Side-chain substitutions in a minibinder against a Mesorhizobium DUF6894 protein

A single tryptophan, the only one in its chain, marks the binding site on this DUF6894 family protein from an unclassified Mesorhizobium. It lies on a strand, within a surface that combines nonpolar side chains with acidic loops.

Target sequence: MPSYHFHVDDGALVPDVEGTELPDLHTARTEAVRAMGTMLADLGGDLVGGGHTWMMHVTDAANVLLFSLTFSSIVPAGKVTFLPEDQVSVAPVPGDL

Starting minibinder, 63 residues: MEKIRKELKEIFEKNKDNEQPLLEAKKELKKELIAEGASDEELVELMVIVMKLIILFRRMKNN

The two are predicted to dock like this:
């Protein structure tokens, strides 16, 4: 079975030197997505709050890059409203105005 | 996989200045999982558990 290496970069590279033998690229992509989701679920609370980019680079045994997954969280520097005012639910009693 | 998580967490807590014991334990646990006929998901989960602990370890050293 081919070997796949799941390198993680969360600001510093953590190489997957040993790798994992998986039957094909489709399985490697499926497991990469699962692994990324698990890592984000377990570590993401602390990482998301600060604005972060996470990458997973998957290579074959010859160190050829096959694909990358990227997660980014962006924290606005100031107050930013997102939805247009006409799509925001307005309280029915605007008591001060 | 809960026994494996517990073992790896104990190694992490006992070795906060050296990630090599985690890497060695991963190699041995991988051999055991393969011998037991573990699924692709279980093998990748082992890699993920160790990777998460290495990331936490490096964050503690740098902060």
């Amino acid at each position: 079975m081919p070997s796949y290496h799941f390198h993680v970069d969360d600001g510093a590279l953590v190489p997957d030197v040993e790798g994992t033998e998986l039957p094909d690229l489709h399985t490697a992509r499926t497991e990469a997505v699962r692994a990324m989701g698990t890592m984000l679920a377990d570590l993401g609370g602390d990482l998301v709050g600060g604005g972060h980019t996470w990458m997973m680079h998957v290579t074959d045994a010859a160190n050829v890059l096959l694909f990358s997954l990227t997660f980014s969280s962006i924290v606005p520097a100031g107050k930013v409203t997102f939805l247009p005012e006409d799509q925001v639910s307005v309280a029915p009693v605007p008591g001060d105005l | 996989m809960e026994k494996i998580r517990k073992e790896l967490k104990e190694i992490f807590e006992k070795n906060k200045d050296n990630e090599q014991p985690l890497l060695e334990a991963k190699k041995e646990l991988k051999k055991e999982l393969i011998a037991e006929g573990a699924s692709d998901e279980e093998l990748v989960e082992l890699m993920v558990i160790v990777m998460k602990l290495i990331i936490l370890f490096r964050r503690m050293k740098n902060n």

All structures and outcomes described here are computational predictions of the interface, not measurements. The binder lays helix 3 across the site, while helix 2 reaches the target loop bearing Asp16 and Glu18. Each trial modifies the baseline, the best design so far, and is compared with it. Residues belong to the binder unless assigned to the target.

(1) The first trial combines p.Glu41Arg, p.Leu43Phe, p.Lys52Gln and p.Ile55Leu in helix 3. Glu41 and Lys52 form salt bridges with target Arg34 and Asp42 respectively, Leu43 grazes target Thr20, and Ile55 rests against target Leu43 and Trp54. Owing to these substitutions, the complex is predicted to weaken greatly. No reliable binding arrangement emerges. Repulsion between Arg41 and target Arg34 is plausible, but no single cause is isolated.

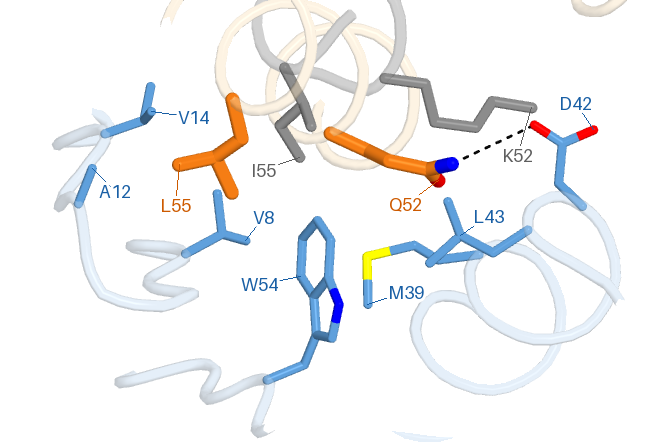
Substitutions p.Ile55Leu and p.Lys52Gln near target Asp42, Leu43 and Trp54, with old side chains gray, new ones orange and target residues blue. Throughout, dashed lines are the polar contacts of just the one model drawn; a bond that most other predictions lack is treated as absent in the text.

(2) In helix 3, p.Met51Lys replaces a methionine that contacts target Val8, Val14, Asp16 and Met39. After this substitution, the binder is expected to lose affinity relative to the baseline. Lys51 still meets target Val8 and Met39 and hydrogen-bonds to the backbone of target Phe6 and Val14. These bonds probably fail to repay the cost of placing a charge among nonpolar groups.

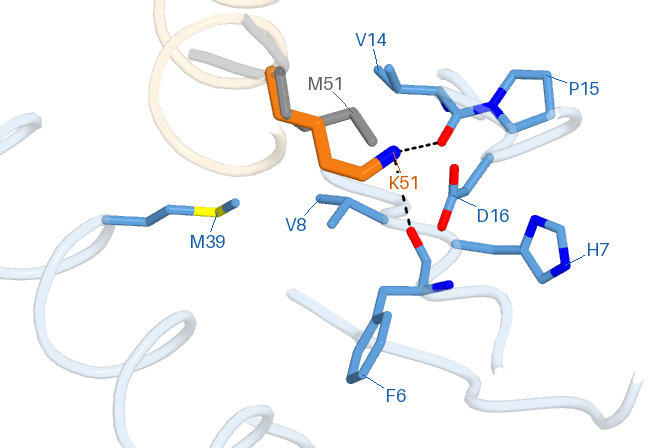
Substitution p.Met51Lys among target Phe6, Val8, Val14 and Met39.

(3) This trial joins p.Lys30Tyr in helix 2 to p.Val48Lys and p.Arg59Ser in helix 3. Lys30 pairs with target Glu18, Arg59 pairs with target Asp10, and Val48 nestles against target Ala35, Thr38 and Met39. The substitutions severely compromise predicted affinity. The binder cannot be placed with confidence, perhaps because salt bridges are removed while a long, charged side chain enters a largely nonpolar patch.

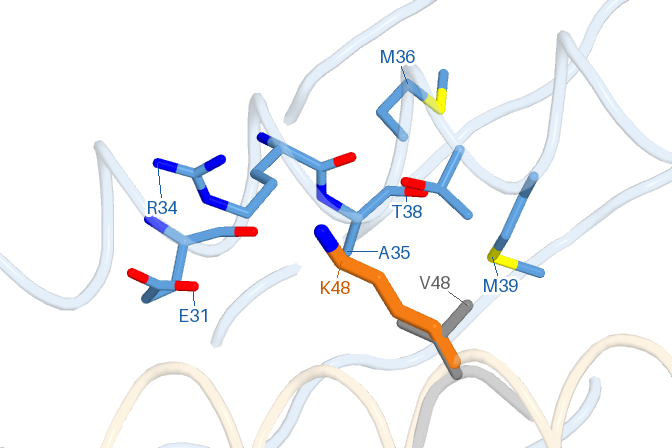
Substitution p.Val48Lys, laid onto the baseline pose, beside target Ala35, Thr38 and Met39.

(4) Here p.Lys26Thr in helix 2 accompanies p.Asp40Tyr, p.Met51His and p.Ile55Trp in helix 3. Lys26 forms salt bridges with target Asp16 and Glu18, Asp40 touches target Leu22 and Thr27, and Met51 and Ile55 cover target Val8 and Trp54 respectively. Under these substitutions, the modelled interface becomes much weaker. No dependable pose results, so lost charge pairing and crowding by the rings remain conjectures.

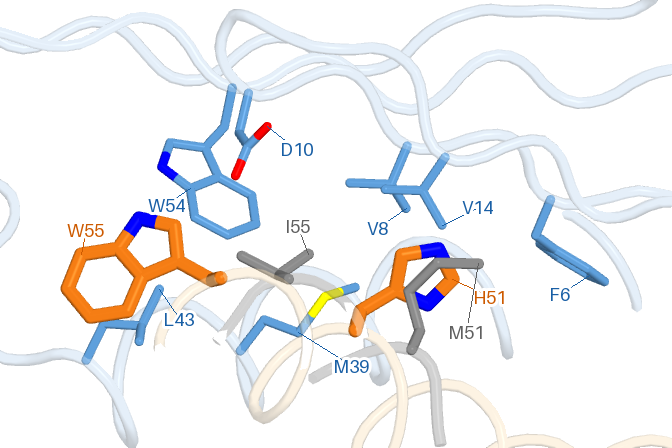
Substitutions p.Met51His and p.Ile55Trp near target Val8, Met39 and Trp54.

(5) The substitution p.Lys52Glu reverses a charge in helix 3, where Lys52 lies against target Leu43 and pairs with target Asp42. Owing to this change, the complex is predicted to strengthen greatly, and the variant becomes the baseline. Glu52 keeps both neighbours and adds packing against target Met39. That packing may help, but the contacts do not explain so large a gain, since a salt bridge gives way to adjacent negative charges.

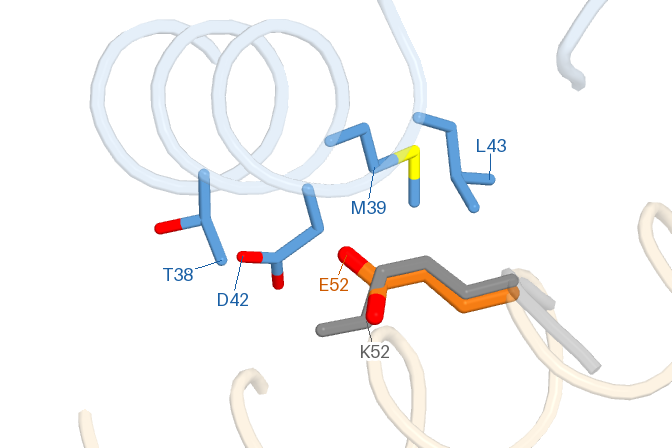
Substitution p.Lys52Glu beside target Met39, Asp42 and Leu43.

(6) Next come p.Lys26His, p.Met51Gln and p.Glu52Thr. Lys26 engages the target's acidic loop, while Met51 and Glu52 share target Met39. After these substitutions, the binder shows a loss in computed affinity. The pose shifts and His26 holds no stable contact. Gln51 hydrogen-bonds to the backbone of target Phe6 and Val14, Thr52 bonds to target Trp54, and Arg5 pairs with target Asp42. The new polar contacts apparently do not offset what is lost.

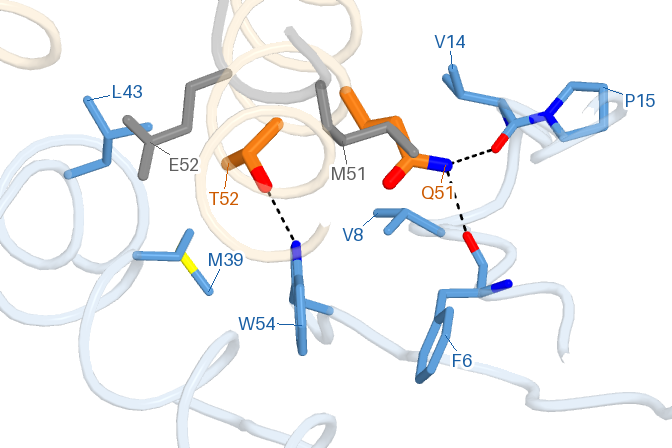
Substitutions p.Met51Gln and p.Glu52Thr near target Phe6, Val14, Leu43 and Trp54.

(7) The pair p.Met51Gln and p.Glu52Thr recurs with p.Asp40Pro and p.Phe57Met, all in helix 3. Asp40 meets target Leu22 and Thr27, whereas Phe57 has no consistent partner. The combination sharply reduces predicted affinity. Gln51 and Thr52 repeat their hydrogen bonds in a shifted pose, Pro40 retains only target Leu22, and Lys26 loses its salt bridges. A loosened hold on the acidic loop may contribute, although Lys9 now pairs with target Asp42.

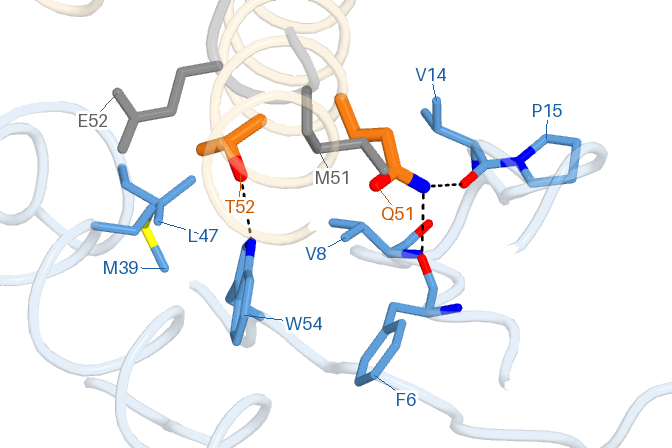
Substitutions p.Met51Gln and p.Glu52Thr near target Phe6, Met39, Leu47 and Trp54.

(8) A loop substitution, p.Asn18Gly, joins p.Leu43Ile, p.Val44Ile and p.Met51Gln in helix 3. Asn18 lacks a stable contact, Leu43 brushes target Thr20 and Glu21, Val44 meets target Leu22 and Glu31, and Met51 occupies the patch around target Val8. Under this set, the interface is expected to become much weaker. Ile44 exchanges target Leu22 for target Phe6 and Thr20, Gln51 bonds to the backbone of target Phe6, and Lys30 loses a salt bridge to target Glu21. Polarity at position 51 is again a possible cause, though not an isolated one.

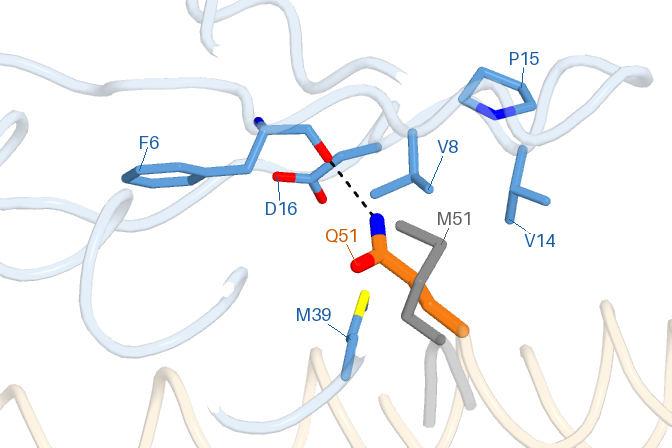
Substitution p.Met51Gln among target Phe6, Val8, Val14 and Met39.

(9) This trial makes p.Glu36Gln in helix 2 and p.Glu45Asp, p.Ile54Met and p.Leu56Ile in helix 3. Neither glutamate has a steady partner; Ile54 touches target Val14, and Leu56 touches target Leu43. Owing to these substitutions, the modelled complex strengthens, and all four enter the baseline. Asp45 takes over the salt bridge to target Arg34 from Glu41, whose backbone now hydrogen-bonds to that arginine. Ile56 keeps target Leu43, while Met54 only skims target Val14. The rearranged pairing may underlie the gain, but its share cannot be separated.

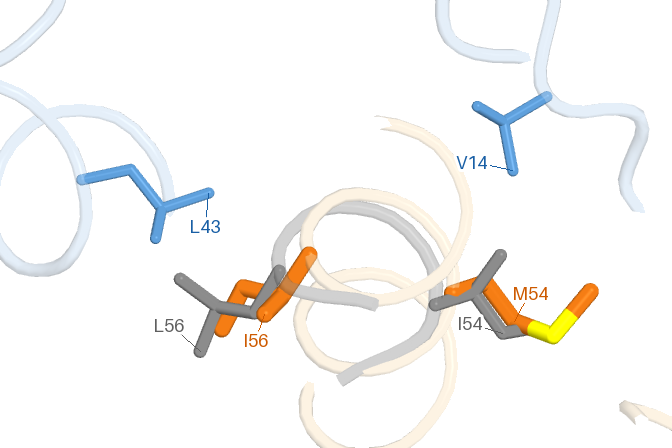
Substitutions p.Leu56Ile and p.Ile54Met beside target Leu43 and Val14.

(10) Early in helix 3, p.Asp40Ser shortens a residue lying against target Leu22, Pro23 and Thr27. After this substitution, the binder shows approximate parity in predicted affinity with the baseline, which is retained. Ser40 only grazes those residues and target Glu31, suggesting that close packing here contributes little.

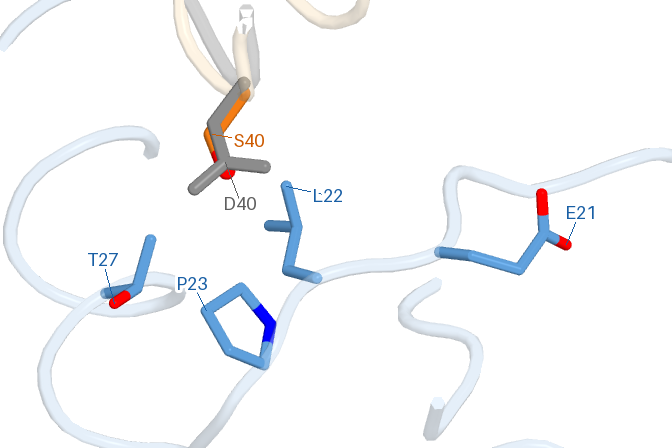
Substitution p.Asp40Ser near target Leu22, Pro23 and Thr27.

(11) The substitutions p.Val44Ile, p.Met51Ile and p.Ile55Val reshape the nonpolar face of helix 3. Val44 contacts target Leu22 and Glu31, Met51 reaches target Val8, Val14, Asp16 and Met39, and Ile55 spans target Val14, Leu43 and Trp54. Together they compromise computed affinity. Ile44 again leaves target Leu22, Ile51 keeps only target Val8 and Met39, and Val55 keeps only target Leu43. Since all remain nonpolar, altered shape is the likely cause.

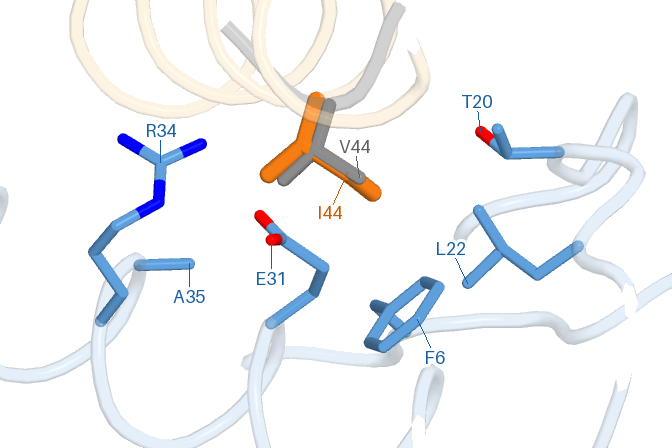
Substitution p.Val44Ile among target Phe6, Thr20, Leu22 and Glu31.

(12) On its own, p.Ile55Phe puts a ring where isoleucine meets target Val14, Leu43 and Trp54. Under this substitution, the interface is predicted to become weaker. Phe55 retains target Leu43 and Trp54 but trades target Val14 for target Asp10. The larger, flat side chain probably fits this space less well than a compact branched one.

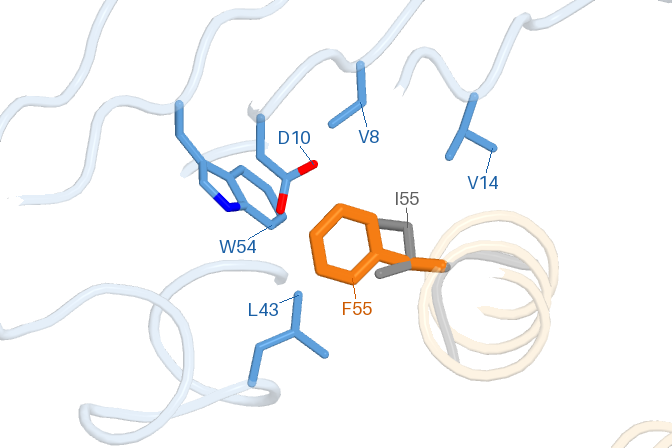
Substitution p.Ile55Phe near target Asp10, Val14, Leu43 and Trp54.

(13) Helix 3 next receives p.Glu41Met, p.Val48Met and p.Ile55Val. Glu41 lies against target Arg34, Val48 against target Ala35, Thr38 and Met39, and Ile55 against target Val14, Leu43 and Trp54. Owing to these changes, the complex is expected to weaken markedly. Met41 preserves the arginine contacts, Met48 leaves target Thr38 and reaches target Met56, and Val55 loses target Val14. Too much bulk at position 48, or too little at 55, could be responsible.

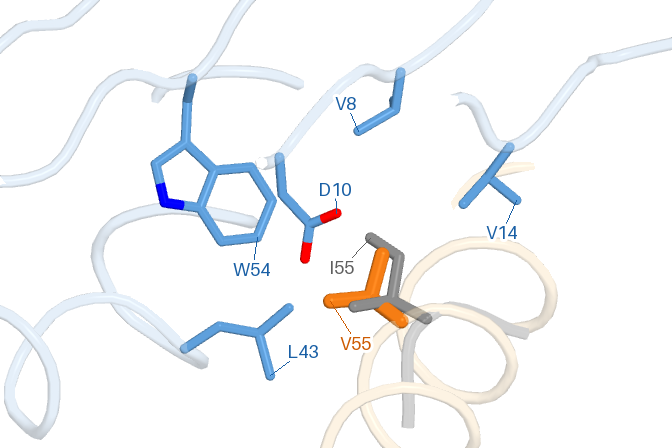
Substitution p.Ile55Val beside target Val14, Leu43 and Trp54.

(14) Here p.Lys27Ile in helix 2 accompanies p.Leu43Val and p.Glu52Ser in helix 3. Lys27 and Leu43 lightly touch the target's acidic loop, while Glu52 contacts target Met39, Asp42 and Leu43. After these substitutions, the binder shows a large loss in modelled affinity. Ser52 reaches only target Leu43, and Lys30, Asp40 and Val44 also shed contacts. Reduced packing at position 52 is a plausible contributor, though the peripheral changes may matter too.

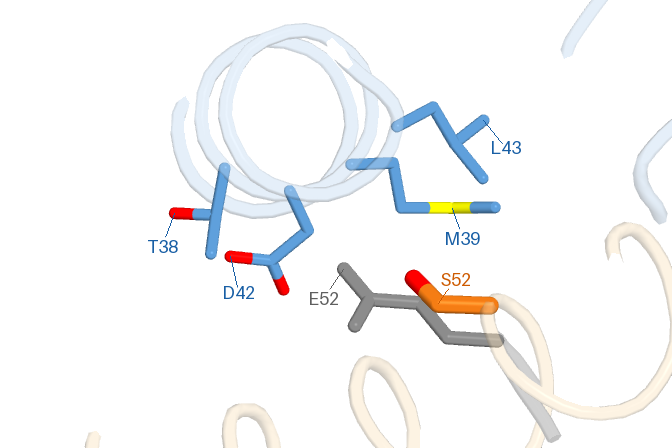
Substitution p.Glu52Ser near target Met39, Asp42 and Leu43.

(15) This trial combines p.Lys26Arg in helix 2 with p.Met54Ile and p.Phe57Met in helix 3. Lys26 pairs with target Asp16 and Glu18, Met54 skims target Val14, and Phe57 makes no lasting contact. The substitutions boost predicted affinity and are carried into the baseline. Arg26 keeps the bridge to target Asp16, lies along target Glu18 and hydrogen-bonds to the backbone of target Gly19. The restored Ile54 settles against target Val14, while Met57 remains unengaged. The closer fits at 26 and 54 may both help, but neither is tested alone.

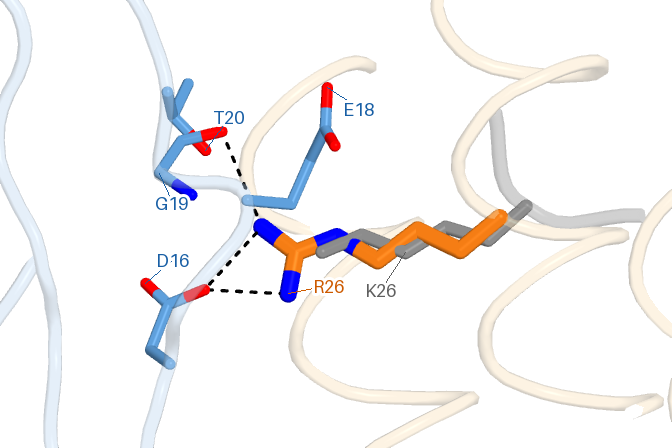
Substitution p.Lys26Arg beside target Asp16, Glu18 and Gly19.

(16) The substitution p.Met51Leu alters a side chain now touching target Val8, Val14 and Met39. Under it, the computed interface becomes neither appreciably stronger nor weaker, and the baseline stands. Leu51 retains only target Met39, which suggests that nonpolar character matters more here than any exact set of contacts.

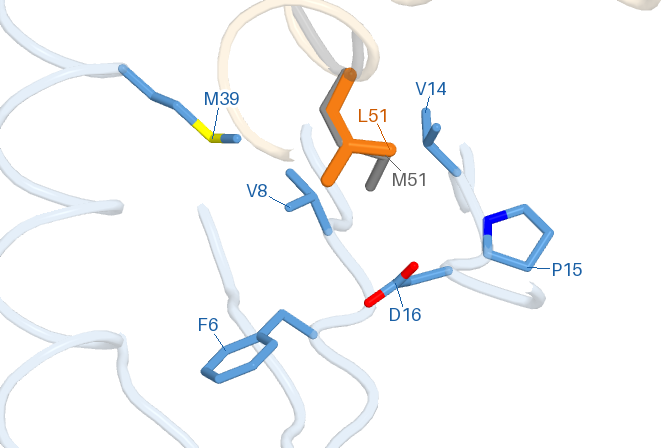
Substitution p.Met51Leu among target Val8, Val14 and Met39.

The best design overall is that of trial 15, predicted to bind far better than the start and modelled with a confident interface. It carries p.Lys26Arg, p.Glu36Gln, p.Glu45Asp, p.Lys52Glu, p.Leu56Ile and p.Phe57Met.

Final sequence: MEKIRKELKEIFEKNKDNEQPLLEARKELKKELIAQGASDEELVDLMVIVMELIIIMRRMKNN

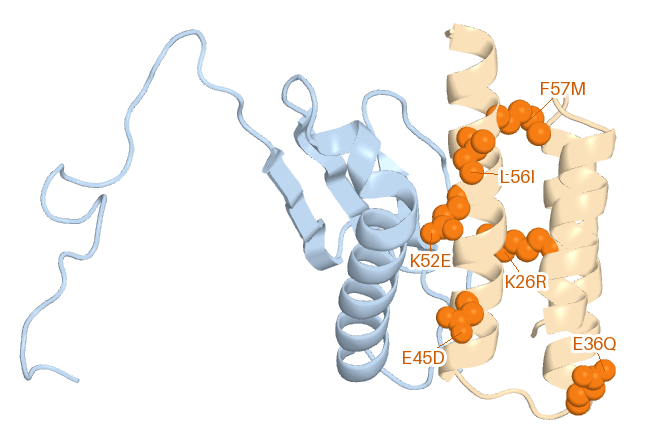
The whole final complex, with the target pale blue, the binder pale orange and side chains that differ from the start as orange spheres.

Against this target, the predictions favor a nonpolar face on helix 3. Val44 and Met47 cover target Leu22 and Phe6, the small Val48 fits against target Ala35, Thr38 and Met39, and methionine or leucine at 51 meets target Met39. Isoleucines at 54, 55 and 56 together cover target Val14, Leu43 and Trp54. At 52, glutamate is strongly preferred to lysine despite neighbouring target Asp42.

Around that face, the favored design matches the target's charges. Arg26 and Lys30 engage target Asp16, Glu18 and Glu21, Glu41 and Asp45 meet target Arg34, and Arg59 pairs with target Asp10, while Arg58 bonds to the backbone of target Leu13. Position 40 accepts aspartate or serine. The clearest choices to avoid are lysine at 51 or 52 and phenylalanine at 55. With less certainty, because the evidence comes from combined substitutions, the predictions also disfavor other polar residues at 51, isoleucine at 44, long side chains at 48 and shortened ones at 52 or 55.